# Substitutions in a minibinder against a cupin domain-containing protein

The target was a cupin domain-containing protein from Candidatus Woesearchaeota archaeon.

Target sequence: MKKLSLSELNFEERYTYVKNIPFDEKDLNCKGSKFQIVKFKPQTNIKPHYHKKTNEIFYILKGNGAIILNNIKFRCKPDDFFLCEPNDVHEFVNDTNEEFVILIFKTNEEEGDMYWV

Starting binder: LEAVKRLIQRLVEEYPDSQDDVLAAVQYHVERLHREGKLTPAEVEELYRYAQEQWHENLARRRANQ

A model of the two together, with the target as the first chain:
Amino acid sequence: MKKLSLSELNFEERYTYVKNIPFDEKDLNCKGSKFQIVKFKPQTNIKPHYHKKTNEIFYILKGNGAIILNNIKFRCKPDDFFLCEPNDVHEFVNDTNEEFVILIFKTNEEEGDMYWV
Amino acid sequence: LEAVKRLIQRLVEEYPDSQDDVLAAVQYHVERLHREGKLTPAEVEELYRYAQEQWHENLARRRANQ
Repeated sequence: MKKLSLSELNFEERYTYVKNIPFDEKDLNCKGSKFQIVKFKPQTNIKPHYHKKTNEIFYILKGNGAIILNNIKFRCKPDDFFLCEPNDVHEFVNDTNEEFVILIFKTNEEEGDMYWV
Repeated sequence: LEAVKRLIQRLVEEYPDSQDDVLAAVQYHVERLHREGKLTPAEVEELYRYAQEQWHENLARRRANQ
């Protein structure tokens, strides 16, 4: 059993965002699974990309950035959540002056399963 | 341009936790150099194509060595 709070996490630098992975596939006993928290810096974006097998859940913890899914733009707010299925093209945009904080839960991830557009 | 391609090769080979981190790293460096006036729009497009090719080639090499 493990219990954590966001305030306890040490986030690692990943250029446009900072990230922590509180629970990975070893903790979850499920290959290809990750429970991760990502904080997008103000005025940043990630180019559109997709996966052929990986599922992702995006849960918005803080901020009002945008997520673009299959060319449909969604202005986000806390407690919004999304299911991103295989072949769904997704793009993250933090066009605000605040951090944009997202829980990203992945399942069925395989090495090399990332394709950008 | 060649120095940036070598950087991209290193980034593709070094993805610590997630392959999405490679995308973010390549994008950060290419966009920074473009903002600094060191890359033309055509060079930016070429570098993204190069990164995608290197990403897939690196995966093919890793799978062949397993």

Every structure and every effect on binding described here was a computational prediction, not an experimental measurement.

## Trial 1: Tyr28→Met and Gln66→Glu

Tyr28, on the binder's second helix, lay against target Tyr15 and became methionine, while the terminal Gln66, which had no steady partner, became glutamate. The pair scored below the starting design, which remained the reference, the best design so far. No reliable pose emerged. Losing the contact between two aromatic rings was a plausible cause, although the substitutions were not separated.

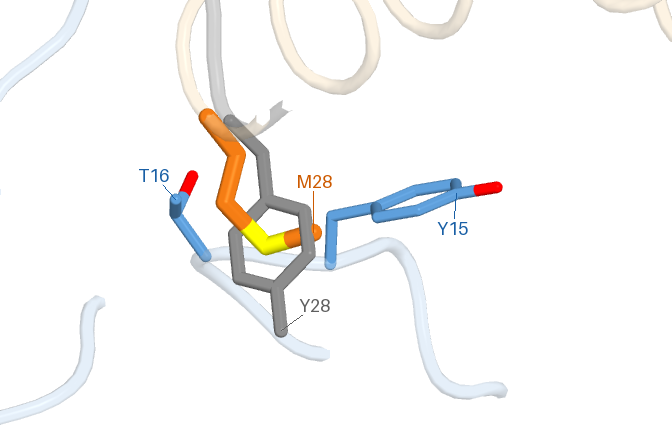
Tyr28→Met beside target Tyr15 and Thr16, with the old side chain gray, the new one orange and target residues blue. These views use one predicted model apiece and draw its polar contacts as dashes; some don't hold up in repeat predictions, and the text doesn't count them.

## Trial 2: Asp21→Val and His56→Tyr

Valine replaced Asp21 of helix 2, which formed salt bridges with target Arg14 and Lys19 and a hydrogen bond to Tyr17. In helix 3, tyrosine replaced His56, which rested on target Tyr115. The calculation disfavored the variant and could not place it confidently. Valine can make none of the aspartate's polar interactions, making it the likelier culprit.

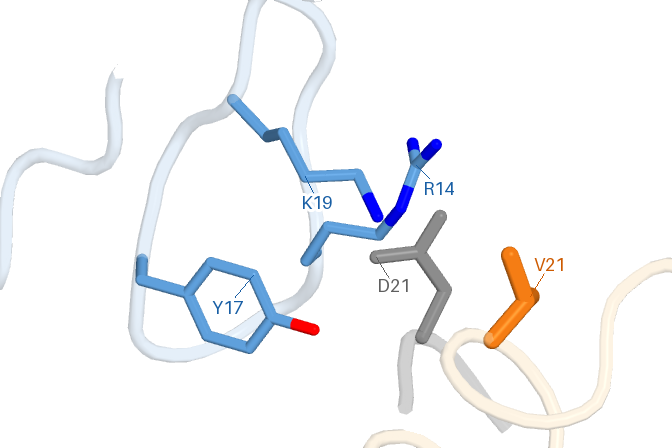
Asp21→Val with target Arg14, Tyr17 and Lys19.

## Trial 3: Leu11→Phe and Gln52→Tyr

Leu11 of helix 1, which grazed target Tyr15, became phenylalanine, and Gln52 of helix 3, which lay on target Trp116, became tyrosine. The variant scored about level with the reference and was not kept. Phe11 packed against target Tyr15, and Tyr52 against target Tyr115 and Trp116. Losses elsewhere, including the salt bridge from binder Asp17 to target Arg14, may have offset the added packing.

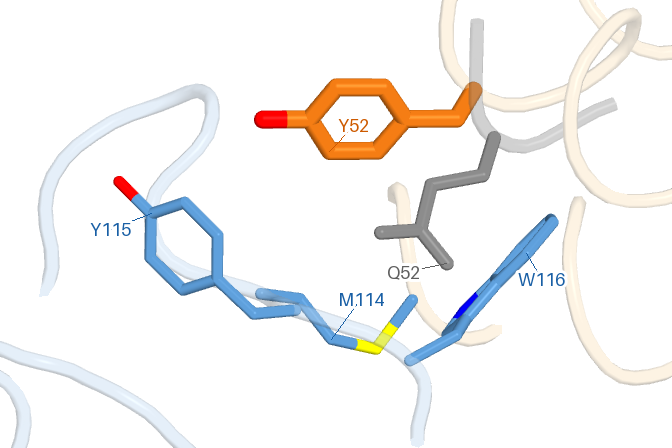
Gln52→Tyr with target Met114, Tyr115 and Trp116.

## Trial 4: Asp20→Asn and Tyr28→Gln

Asp20 of helix 2 paired with target Lys106 but also sat near the like-charged Glu56. It became asparagine, while glutamine replaced Tyr28 over target Tyr15. This design scored below the reference and had no dependable pose. The amides removed both a charge and an aromatic ring, and either loss could have mattered.

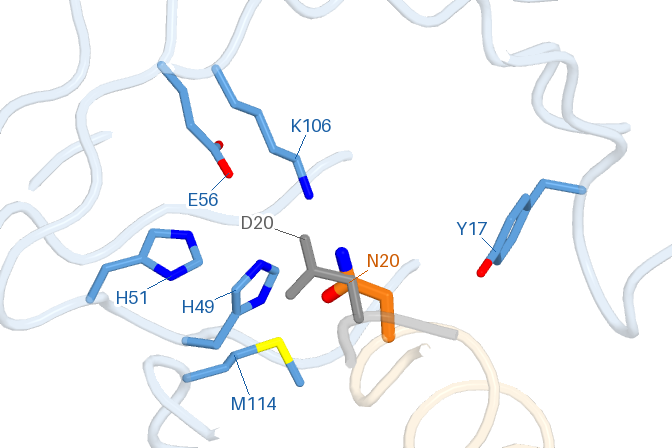
Asp20→Asn among target residues including Glu56, Lys106 and Met114.

## Trial 5: Asp21→Glu and Arg62→Gln

Asp21, the partner of target Arg14 and Lys19, was lengthened to glutamate. Arg62 of helix 3, salt-bridged to target Glu111, became glutamine. The pair was disfavored by the calculation, and its placement was uncertain. Keeping the charge at position 21 was not enough here: perhaps the longer side chain fitted poorly, or the bridge to Glu111 was missed.

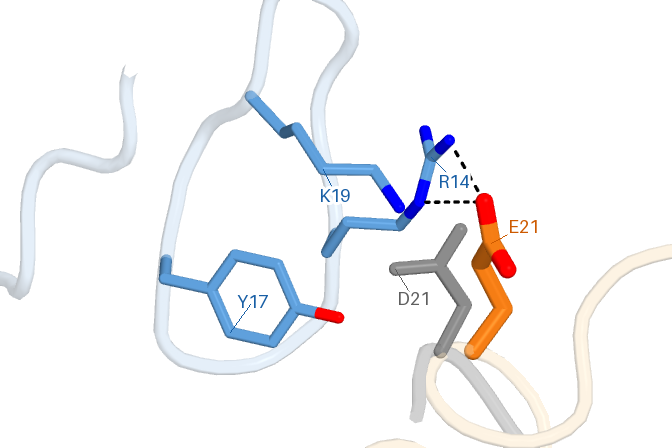
Asp21→Glu with target Arg14, Tyr17 and Lys19.

## Trial 6: Ala25→Tyr and Tyr28→Arg

Ala25 and Tyr28, a turn apart on helix 2, both touched target Tyr15 and became tyrosine and arginine, respectively. The result scored below the reference, without a trustworthy pose. A bulky residue at 25 may have crowded the target ring just as its aromatic partner at 28 was removed.

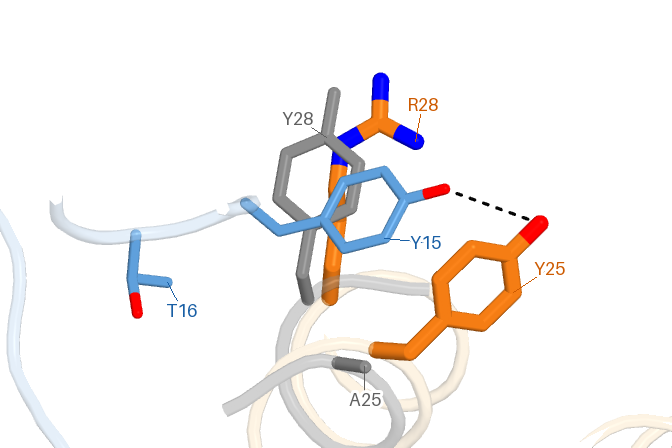
Ala25→Tyr and Tyr28→Arg beside target Tyr15 and Thr16.

## Trial 7: Asp17→Tyr and Gln27→Trp

Tyrosine replaced the loop residue Asp17, which bridged to target Arg14, lay near Glu12 and made a backbone hydrogen bond to Lys34. Tryptophan replaced Gln27 of helix 2, which hydrogen-bonded to target Asn45 and the backbone of Asn45 and Lys47, while lying against Ile46 and Lys47. The calculation disfavored the pair and settled on no clear pose. An indole cannot reproduce an amide's combination of donor and acceptor, a likely problem, though the binder's new Tyr17 may have contributed.

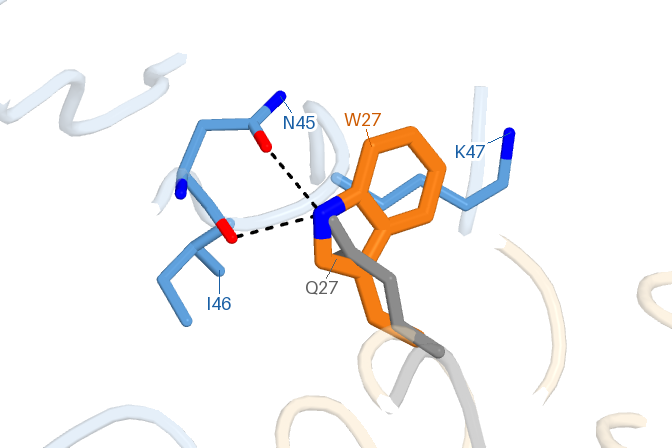
Gln27→Trp with target Asn45, Ile46 and Lys47.

## Trial 8: Leu11→Met and Gln52→Met

Methionine replaced both Leu11, at the edge of target Tyr15, and Gln52, on target Trp116. The calculation was essentially indifferent, so the reference stood. Met11 found no steady partner, while Met52 kept the tryptophan contact. Together with trial 3, this suggested that both positions were tolerant.

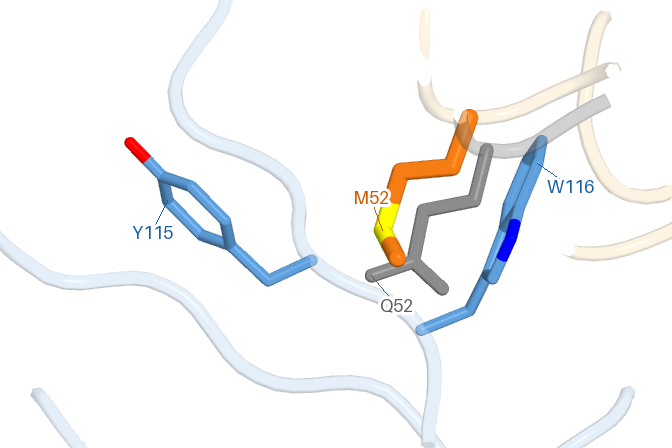
Gln52→Met with target Tyr115 and Trp116.

## Trial 9: Pro16→Ala and Asp20→Ser

Pro16, a loop residue brushing target Arg14, became alanine, and Asp20, near target Lys106 and Glu56, became serine. The design scored on a par with the reference and was set aside. Ala16 made no lasting contact, and Ser20 formed a backbone hydrogen bond to target Tyr17. Removing an attraction and a repulsion together may have roughly balanced out.

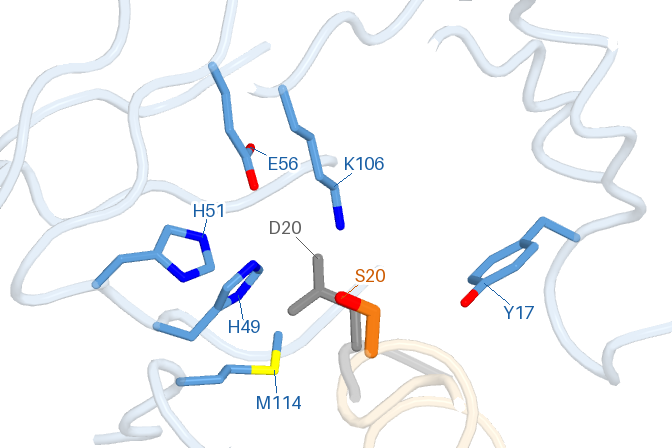
Asp20→Ser among target residues including Tyr17, Glu56 and Lys106.

## Trial 10: Asp20→Glu and Tyr28→Leu

Glutamate replaced Asp20, the partner of target Lys106, and leucine replaced Tyr28 on target Tyr15. The variant scored below the reference and could not be positioned reliably. All four replacements of Tyr28 had now been disfavored, which pointed to a need for its ring, although each came with a second substitution.

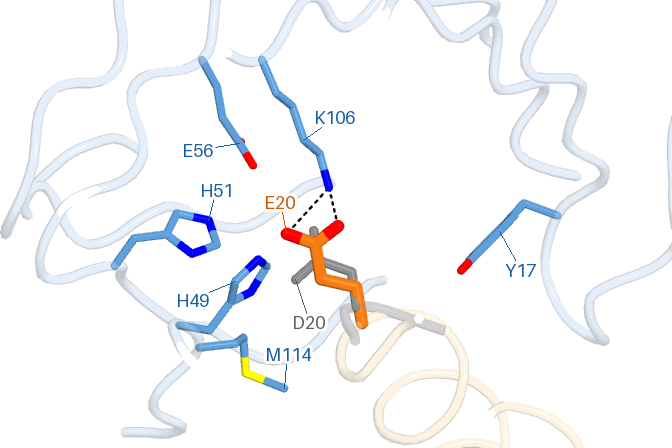
Asp20→Glu among target residues including Glu56, Lys106 and Met114.

## Trial 11: Leu11→Ile and Asp17→Ser

Leu11, in marginal contact with target Tyr15, became isoleucine, and Asp17, near target Arg14, Glu12 and Lys34, became serine. The calculation showed no real preference, and the reference was retained. Ile11 had no steady contact, and Ser17 only skimmed target Lys34. The aspartate's salt bridge appeared dispensable, perhaps because it came with repulsion from Glu12.

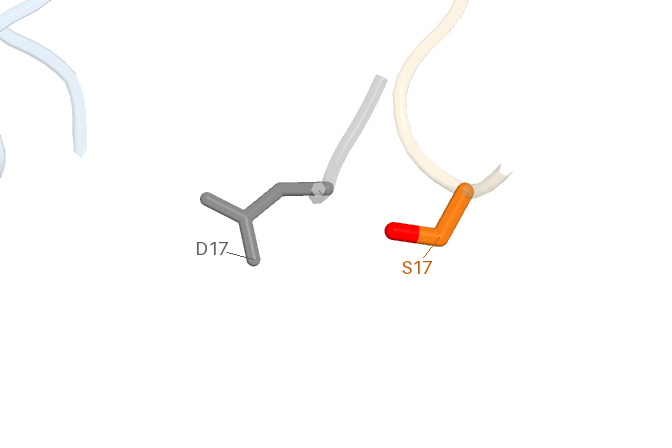
Asp17→Ser, with the old binder laid onto the new pose and no target residue close enough to draw.

## Trial 12: Tyr15→Phe and His29→Phe

The binder's own Tyr15, in a loop, hydrogen-bonded to target Glu111, while His29 of helix 2 lay on target Tyr15. Both became phenylalanine. The pair scored about the same as the reference and was not adopted. Phe15 packed against target Arg14 and Tyr15, and Phe29 stayed on that tyrosine, so packing may have compensated for the lost hydrogen bond.

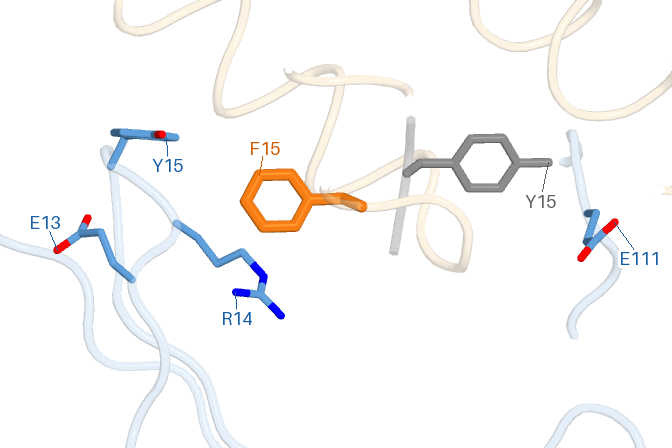
Binder Tyr15→Phe with target Glu13, Arg14, Tyr15 and Glu111.

## Trial 13: Trp55→Tyr and His56→Phe

On helix 3, Trp55 covered target Gly112 and Met114 and hydrogen-bonded to the Met114 backbone, while His56 touched target Tyr115. They became tyrosine and phenylalanine, respectively. The calculation favored this design, which became the reference.

Tyr55 kept only the Gly112 contact, whereas Phe56 spanned target Gly112 and Tyr115. Binder Gln19 picked up a hydrogen bond to the Met114 backbone. A less polar ring at 56 may have suited this target loop, but neither substitution was tested alone.

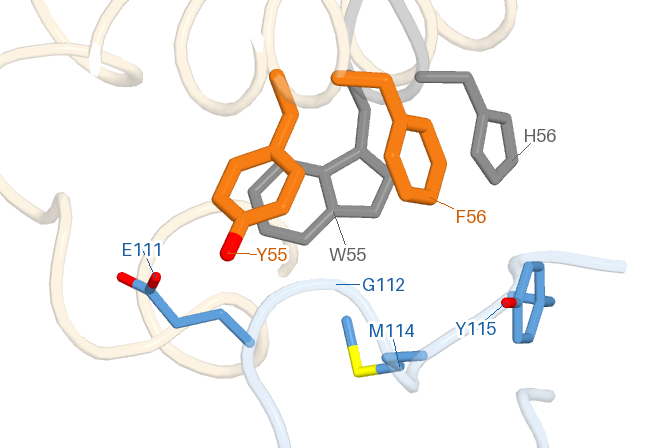
Trp55→Tyr and His56→Phe with target Glu111, Gly112, Met114 and Tyr115.

## Trial 14: Tyr48→Phe and Tyr55→Arg

Tyr48 of helix 3, now against target Lys47 and Trp116, became phenylalanine, and Tyr55, on target Gly112, became arginine. The variant scored above the reference and replaced it.

Phe48 stayed on Lys47 and made a backbone hydrogen bond to Trp116. Arg55 lay along target Met114 and Trp116 and bonded to the Met114 backbone. Arginine's long reach and hydrogen-bond donors may have helped, though removing the hydroxyl at 48 could also account for the gain.

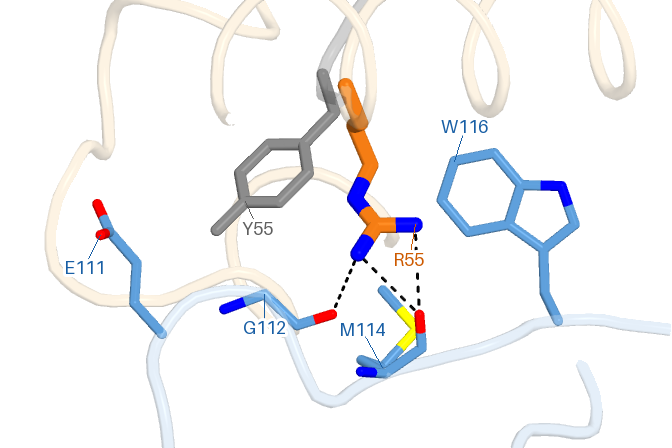
Tyr55→Arg with target Glu111, Gly112, Met114 and Trp116.

## Trial 15: Leu23→Tyr and Arg55→Tyr

Leu23 of helix 2, nestled among target Ile46, His49, Met114 and Trp116, became tyrosine. Arg55, which shared the last two partners, returned to tyrosine. The combination was favored by the calculation and carried forward.

Tyr23 packed against Met114 and Trp116 and took over the hydrogen bond to the Met114 backbone, while Tyr55 bonded to target Glu111. Binder Gln19 gained bonds to the backbone of target Gly112, Asp113 and Met114. Tyr23 may have made the arginine redundant, so the preferred residue at 55 probably depended on its neighbors.

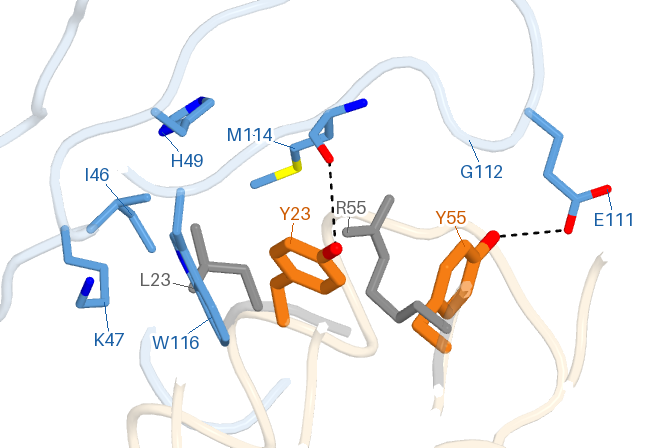
Leu23→Tyr and Arg55→Tyr among target residues including Ile46, Glu111, Met114 and Trp116.

## Trial 16: His29→Tyr and Leu59→Phe

His29, which both touched and hydrogen-bonded to target Tyr15, became tyrosine. Leu59 of helix 3, against target Glu111, became phenylalanine. The design scored far below the reference and was dropped.

Both rings kept the same partners, but the hydrogen bond at 29 disappeared. Binder Gln52 and Arg63 lost their bonds to the backbone of target Trp116 and Glu111, respectively, and Phe56 left target Tyr115. The larger side chains may have displaced helix 3, though the contacts did not clearly explain so large a fall.

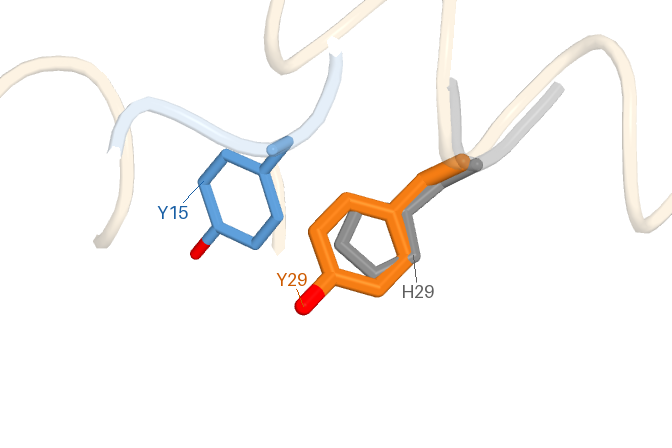
His29→Tyr beside target Tyr15.

## Trial 17: Asp17→Gly and Asp20→Ser

Asp17, bridged to target Arg14 but close to Glu12, became glycine. Asp20, paired with target Lys106 and touching Met114, became serine. The calculation favored the pair, making it the new reference.

Gly17 scarcely reached Arg14, and Ser20 remained on Met114. Binder Tyr15 gained packing against target Tyr15, as did Tyr55 against target Glu111. Smaller, uncharged residues may have let the binder settle better despite losing two salt bridges. Ser20 had brought no gain alongside Ala16 in trial 9, so the glycine or the altered surroundings probably mattered.

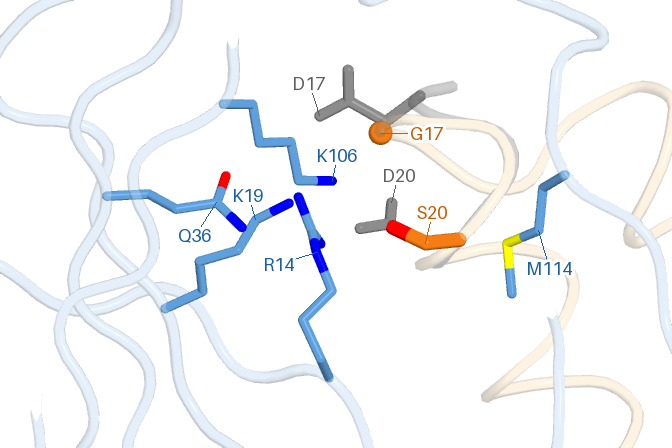
Asp17→Gly and Asp20→Ser among target residues including Arg14, Lys106 and Met114.

## Trial 18: Glu53→Asp and Asn58→Asp

Aspartate replaced Glu53 and Asn58, two helix 3 residues without steady target contacts. The variant scored about level with the reference and was not kept. Neither new side chain engaged the target, which probably explained the indifference.

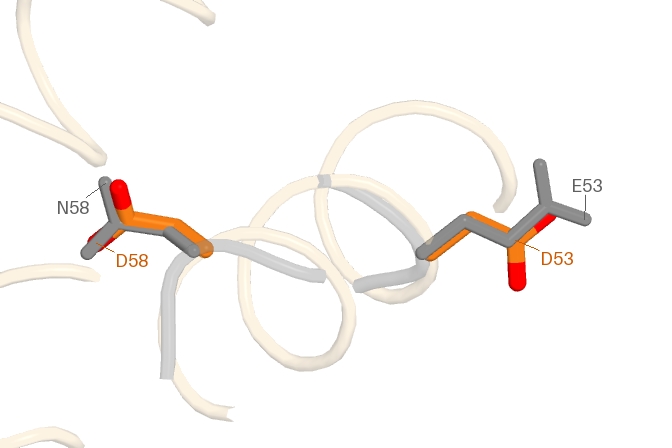
Glu53→Asp and Asn58→Asp, with no target residue close enough to draw.

## The resulting design

The best design came from trial 17 and scored far above the start, with a confidently predicted interface. It carried Asp17→Gly, Asp20→Ser, Leu23→Tyr, Tyr48→Phe, Trp55→Tyr and His56→Phe.

Final sequence: LEAVKRLIQRLVEEYPGSQSDVYAAVQYHVERLHREGKLTPAEVEELFRYAQEQYFENLARRRANQ

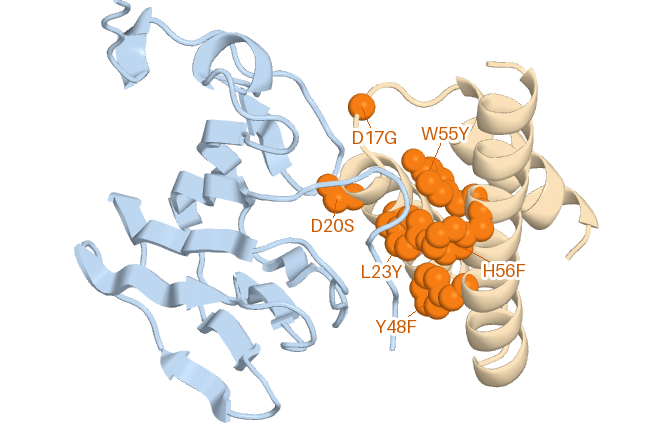
The whole final complex, with the target pale blue, the binder pale orange and side chains that differ from the start as orange spheres.

## What this target wants from a binder

On binder helix 2, the predictions favored keeping a short carboxylate at 21 for target Arg14, Lys19 and Tyr17, an amide at 27 for target Asn45 and Lys47, and a small Ala25 beside an aromatic Tyr28 for target Tyr15. Every variant that disturbed these positions lost its reliable pose, although all were double substitutions.

Most gains involved the target loop from Glu111 to Trp116. There the calculation favored aromatic binder side chains in combination: Tyr23 on Met114 and Trp116, Phe48 on Trp116 and nearby Lys47, Tyr55 on Glu111, and Phe56 on Gly112 and Tyr115. Binder Gln19, Gln52 and Arg63 hydrogen-bonded to the loop's backbone, and Arg62 paired with Glu111.

Small neutral residues were favored together at binder positions 17 and 20, where the target presented mixed charges, while the substitutions tried at 11, 52, 53 and 58 made little difference. The predictions argued against disturbing the helix 2 anchors, enlarging 29 and 59 together, or assuming that more contacts would mean stronger modelled binding.